# Walking a minibinder across an IclR helix-turn-helix domain

An isoleucine sits partway along a lysine-rich helix, offering a nonpolar foothold among positive charges. It belongs to our target, an IclR helix-turn-helix domain-containing protein from Sporanaerobacter acetigenes. Every structure and outcome here was computed, and none was measured in the laboratory.

Target sequence: MLTDDIIIVKNTTAIGVAKMRQKEPSLLSQGGREMKKITSLKKGIMILKRLSEKPYEMSAIELSNDLGINRSTVHRILNHLIEENLIEQNIENKKYRLGYITHKIGKGYVESREYLEID

Starting binder, 64 residues in three helices: SDEYTVEDVVAILKELGVDPDTEDGQILLAAVTMLVAALNGKPEPTDEEMETAMDELVRELRSS

A script chose the swaps, always in the binder. Each step was built on and compared with the parent, the best design up to that point.

## Step 1: T33V

T33, in binder helix 2, had no steady contact with the target. Swapping in valine was predicted to leave an about equally good binder, and the parent was kept. V33 found no lasting partner either, though the pose shifted and binder A31 reached target T102. The threonine hydroxyl apparently mattered little.

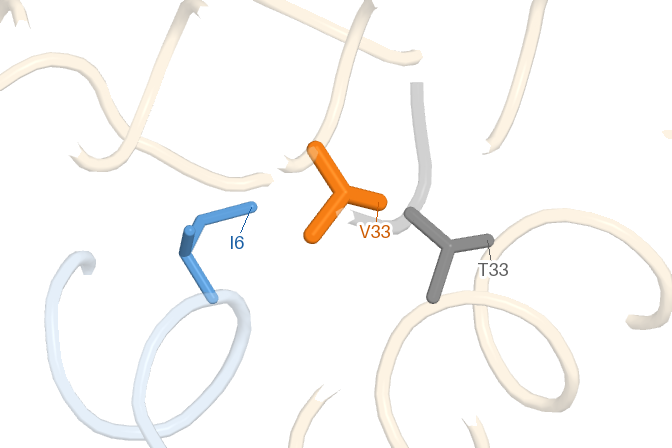
T33V near target I6, with the old side chain gray, the new one orange and target residues blue, as in every close-up. In every panel, a dashed line is a polar contact in that particular model; the text follows the consensus of the predictions, so the two can differ.

## Step 2: I12R

I12, in helix 1, lay against target L41, K42 and I45. With I12R in place, predicted binding fell sharply. No reliable pose emerged. Arginine probably suited neither the nonpolar patch nor the neighboring lysine's charge.

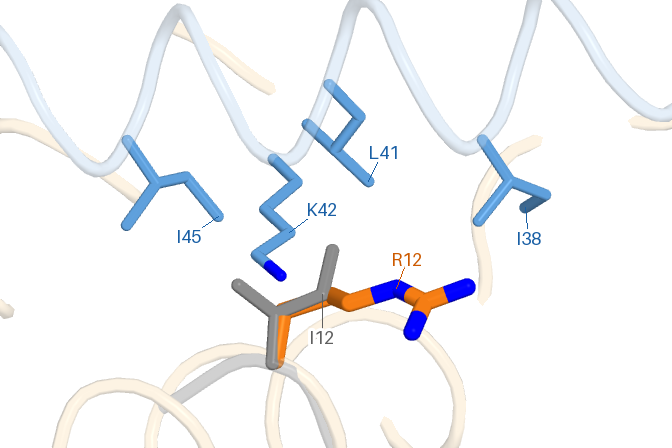
I12R overlaid on the parent's pose, with target I38, L41, K42 and I45.

## Step 3: I27P and E51K

I27, early in helix 2, rested on target G106, while E51 in helix 3 only grazed target Y109 and R113. The double variant was expected to bind more tightly and became the parent.

In a shifted pose, P27 met target T102 and H103, and K51 leaned on Y109. Binder Q26 gained target G106 and A31 gained T102, although binder R62 approached the like charge of target R113. Proline can fit near a helix's start, but the credit could not be divided between these swaps.

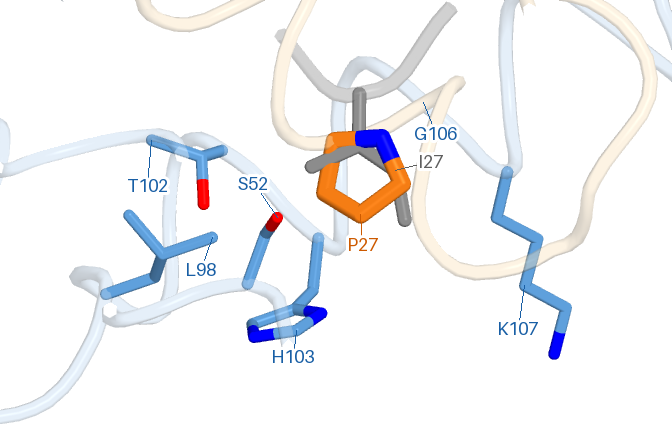
I27P among target S52, T102, H103 and G106.

## Step 4: Y4P

Y4, in the opening loop, hydrogen-bonded to the backbone of target K37 and packed against K37, I38 and L41. The modelled affinity of Y4P trailed the parent's. Proline kept the packing but lost the hydrogen bond, and binder D2 lost its own bond to K37. Those anchors probably outweighed a new contact between binder L35 and target L41.

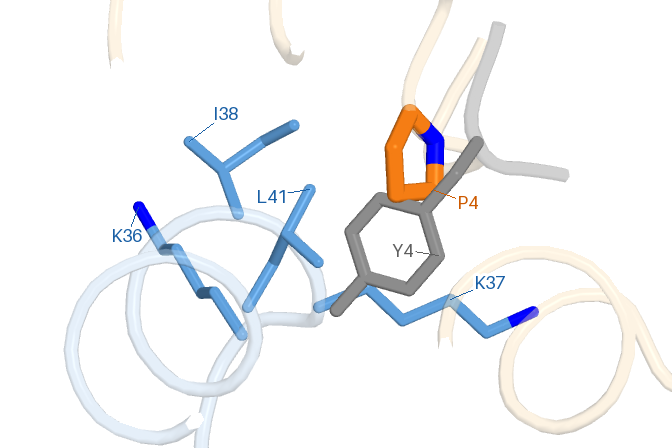
Y4P beside target K37, I38 and L41.

## Step 5: A31L and K51P

A31, midway along helix 2, nestled against target L48 and T102, and K51 touched target Y109. In this variant, the predicted interaction was greatly weakened, with no dependable pose. Leucine may have crowded a tight space, proline may have disrupted helix 3, or both.

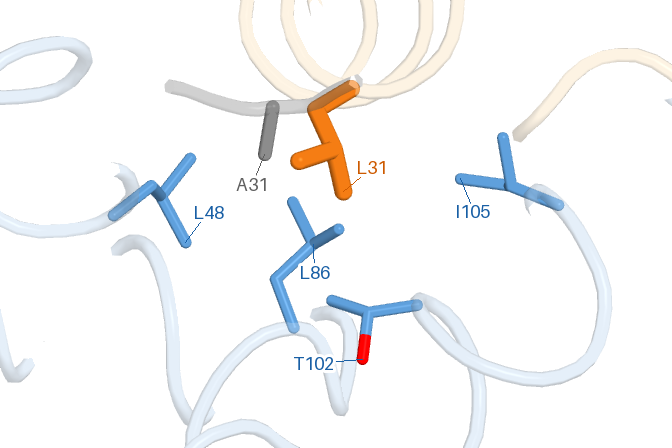
A31L among target L48, L86, T102 and I105.

## Step 6: L35K

L35, in helix 2, contacted target G44 and L86. With L35K applied, computed binding was drastically reduced. The binder had no convincing placement, plausibly because burying a charge in a nonpolar hollow is costly.

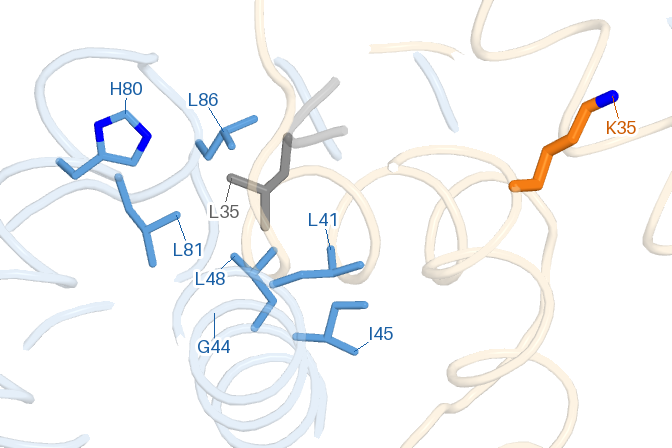
L35K overlaid on the parent's pose, with target G44, L48, L81 and L86.

## Step 7: L28M and L35H

L28, also in helix 2, lay on target L48 and K49, and L35 on target G44 and L86. Swapping in both was predicted to leave a far weaker binder. The pose moved: M28 had no steady partner, H35 met target V9 instead, and binder L16, P27 and M34 lost contacts. Polar histidine may have dislodged the helix, but methionine's share was unknown.

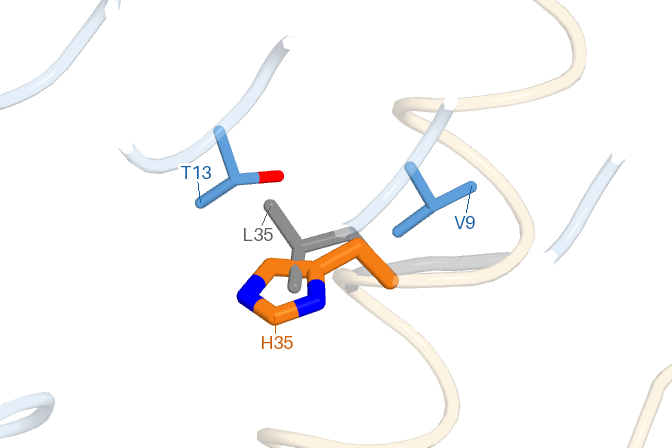
L35H near target V9 and T13, with the old binder overlaid on the new pose.

## Step 8: A31P

A31 touched target L48 and T102. With A31P in place, predicted binding fell. Proline kept both partners, but the pose shifted. Binder L29 gained target Y109, while L16 lost I45 and D24 lost S52 and its hydrogen bond to Y56. Lacking an amide hydrogen, a mid-helix proline probably distorted the backbone.

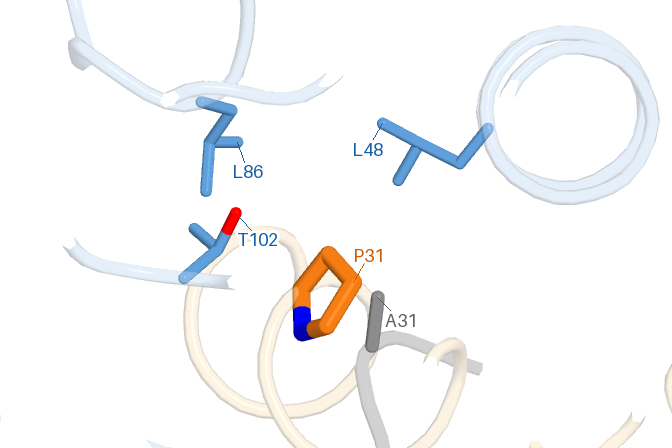
A31P against target L48, L86 and T102.

## Step 9: V32K

V32, in helix 2, packed against target I45. The V32K variant was expected to bind far less tightly than the parent, and its pose was uncertain. A long, charged side chain likely fitted poorly in this snug nonpolar spot.

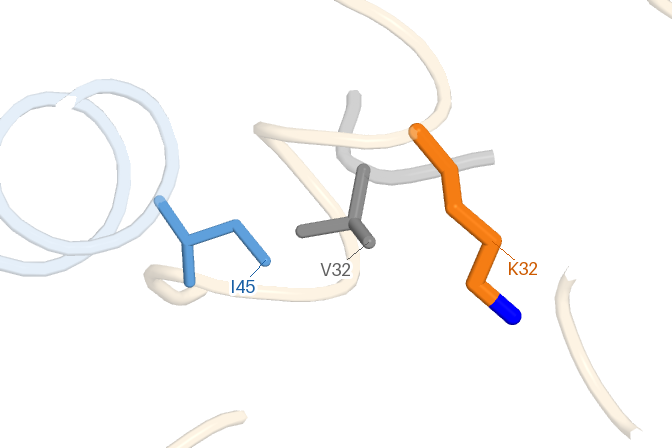
V32K overlaid on the parent's pose, beside target I45.

## Step 10: L16Y and L28A

L16, in helix 1, covered target I45, M46 and K49, and L28 covered target L48 and K49. The pair's computed affinity trailed the parent's by a wide margin, and no trustworthy pose was found. Tyrosine may have added too much bulk, or alanine left a cavity; neither was tried alone.

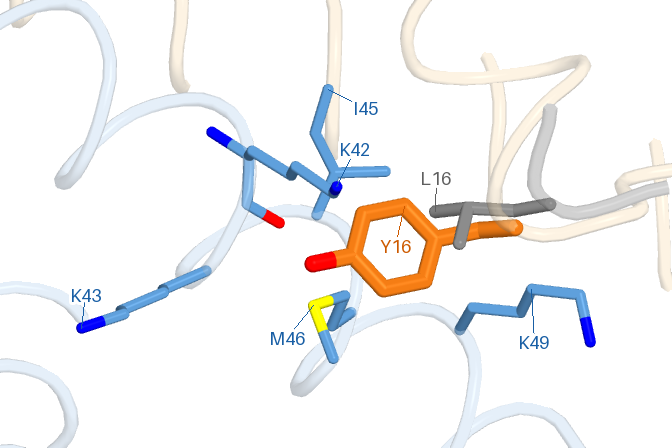
L16Y overlaid on the parent's pose, with target K42, I45, M46 and K49.

## Step 11: A38G

A38, late in helix 2, touched target E84. In the A38G variant, the modelled interaction was roughly preserved, and the parent stayed. Glycine made no steady contact, suggesting that alanine's methyl group had contributed little.

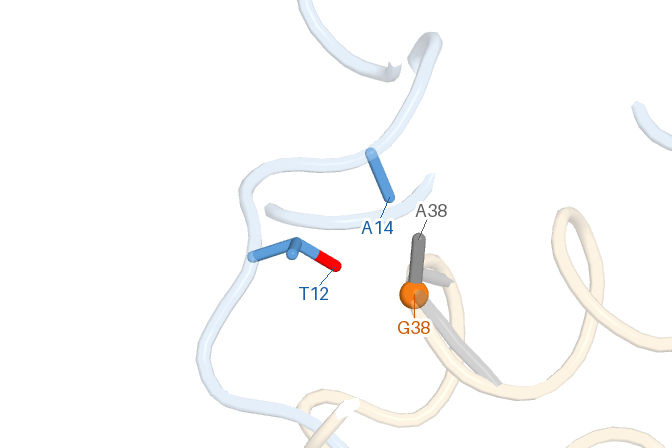
A38G near target T12 and A14, with the old binder overlaid on the new pose.

## Step 12: G17R

G17, in the loop after helix 1, had no lasting target contact. With G17R applied, predicted binding was enhanced, and this variant became the parent. R17 had no lasting contact either, so the contacts did not explain the gain.

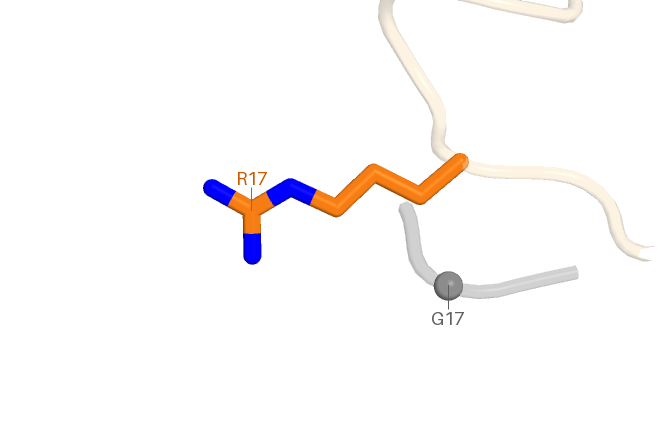
G17R, with no target residue close enough to draw.

## Step 13: Y4D

Y4 still hydrogen-bonded to the backbone of target K37 and lay on K37, I38 and L41. Swapping in aspartate was predicted to leave a weaker binder. D4 held none of these contacts. Binder V9 gained target L41 and I45, but P27 lost T102 and V58 lost Y109. As with proline, losing tyrosine's hydrogen bond probably hurt, and a negative charge near K37 was no substitute.

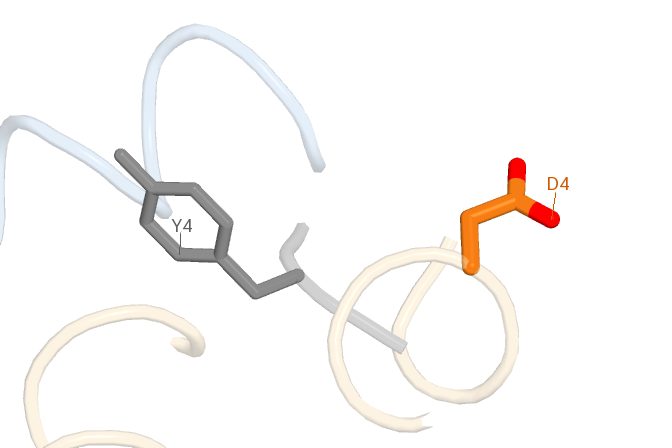
Y4D with the old binder overlaid on the new pose and no target residue close enough to draw.

## Step 14: P27Q

P27 sat against target T102 and H103. With P27Q in place, computed binding fell. Glutamine touched H103 and hydrogen-bonded to it, but the pose shifted, separating binder Y4 from target I38, Q26 from G106 and K51 from Y109. Proline's compact, rigid ring seemed worth more than the added bond.

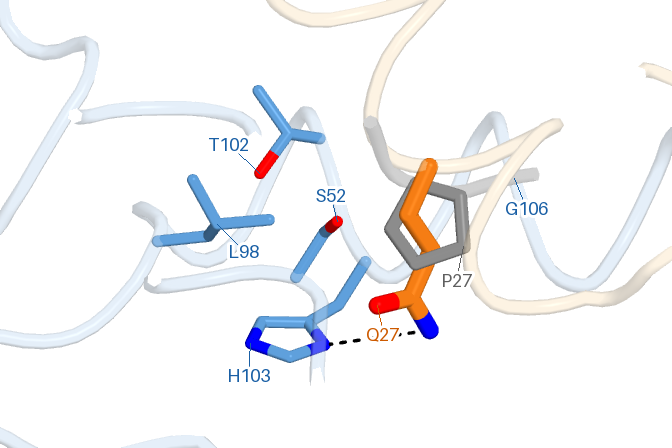
P27Q among target S52, T102, H103 and G106.

## Step 15: L16W and M34I

L16 contacted target I45, M46 and K49, while M34, in helix 2, reached target L86 and I101. This variant was expected to bind much less tightly than the parent. W16 kept leucine's partners and added K42, whereas I34 retained only L86. An oversized ring or isoleucine's shorter reach could have been responsible.

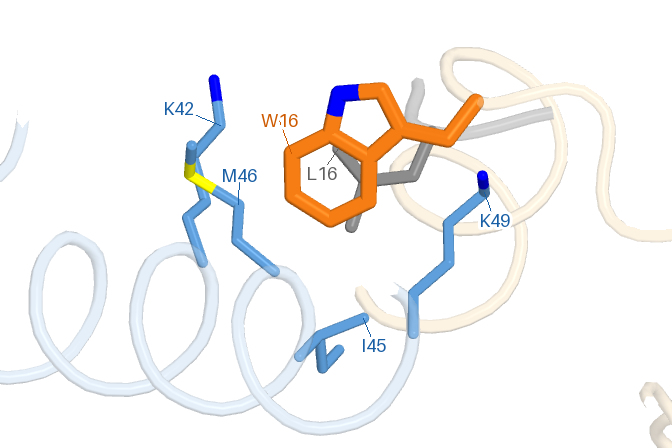
L16W against target K42, I45, M46 and K49.

## Step 16: V32F

V32 rested on target I45. The predicted affinity of V32F lagged far behind the parent's, with no credible pose. Phenylalanine is nonpolar yet fared like lysine, suggesting that size was a limit here.

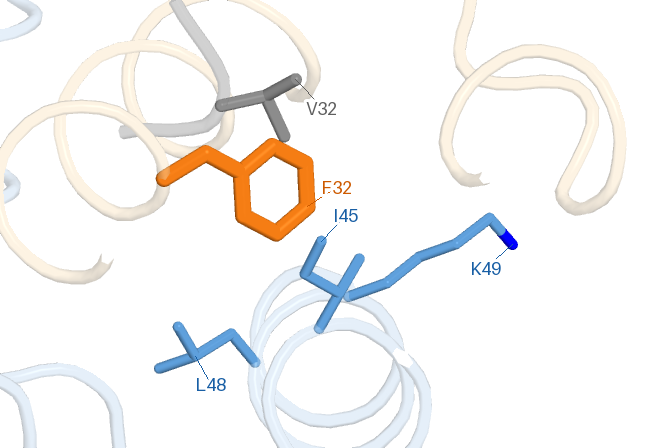
V32F near target I45, L48 and K49.

## Step 17: L28Y and L35M

L28 touched target L48 and K49, and in this parent L35 lay among target G44, L48, L81 and L86. In the double variant, the modelled interaction was severely weakened. Both replacements kept those partners and added I45, and Y28 also reached S52. Binder M34 gained target I105, but L16 lost I45. The newcomers perhaps crowded L16 aside; wider contact did not ensure a better fit.

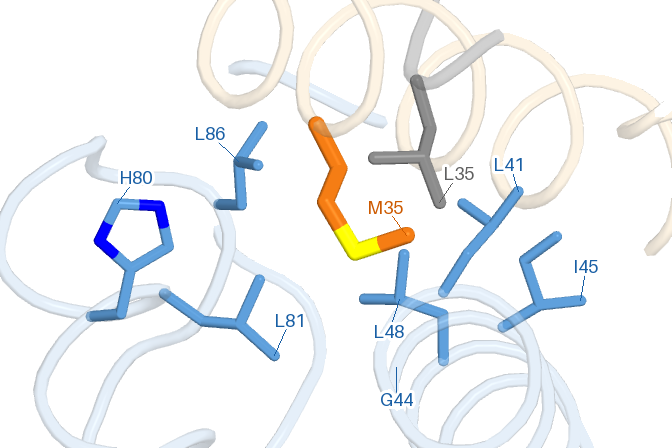
L35M among target G44, I45, L48, L81 and L86.

## Step 18: Q26P

Q26, in the first turn of helix 2, contacted target G106, Y109 and V110. With Q26P applied, predicted binding was enhanced, and the swap was kept. P26 held G106 and V110 but not Y109. Binder D55 gained a salt bridge to target R113, while P27 lost T102. Proline may have stiffened the helix's start, where an amide hydrogen is not needed.

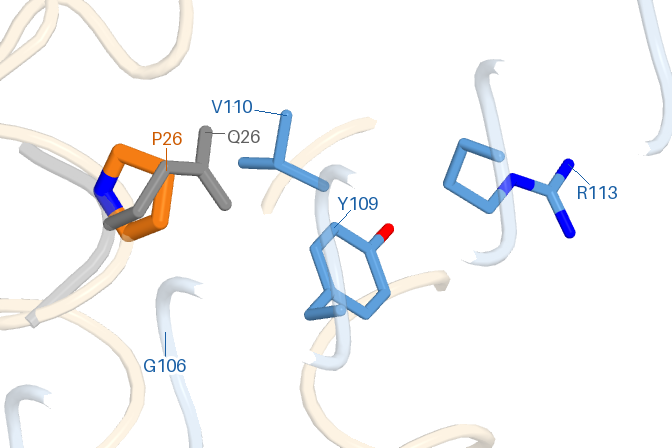
Q26P beside target G106, Y109, V110 and R113.

## The final design

The best design overall carried G17R, Q26P, I27P and E51K. It was predicted to bind far better than the starting design, with a confidently modelled interface.

Final sequence: SDEYTVEDVVAILKELRVDPDTEDGPPLLAAVTMLVAALNGKPEPTDEEMKTAMDELVRELRSS

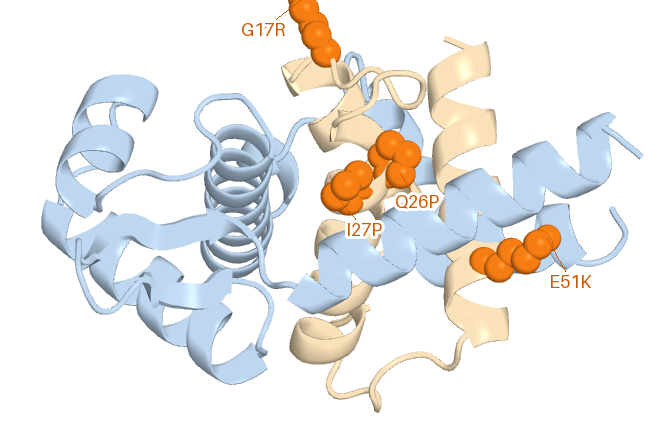
The final complex, with the target pale blue, the binder pale orange and side chains that differ from the start as orange spheres.

## What this target wants

The predictions favor close nonpolar packing along target L41, I45 and L48, extending to L81 and L86. That means medium aliphatic side chains at binder I12, L16, L28 and L35, and small ones at A31 and V32. The evidence for L16, L28 and M34 came only from paired swaps.

At the edges, they favor tyrosine at binder position 4, anchored to target K37, and prolines at 26 and 27, facing target H103, G106 and V110. Arginine at 17 helped for unexplained reasons, while positions 33 and 38 tolerated small changes. The final model also paired binder E15 with target K42, D24 with Y56, and D55 with Y109 and R113, though none of these was varied. Binder K51 was never tested alone and ended near the like charge of R113.

The predictions argue against positive charges at binder positions 12, 32 and 35, a bulky ring at 32, and proline in the middle of helix 2.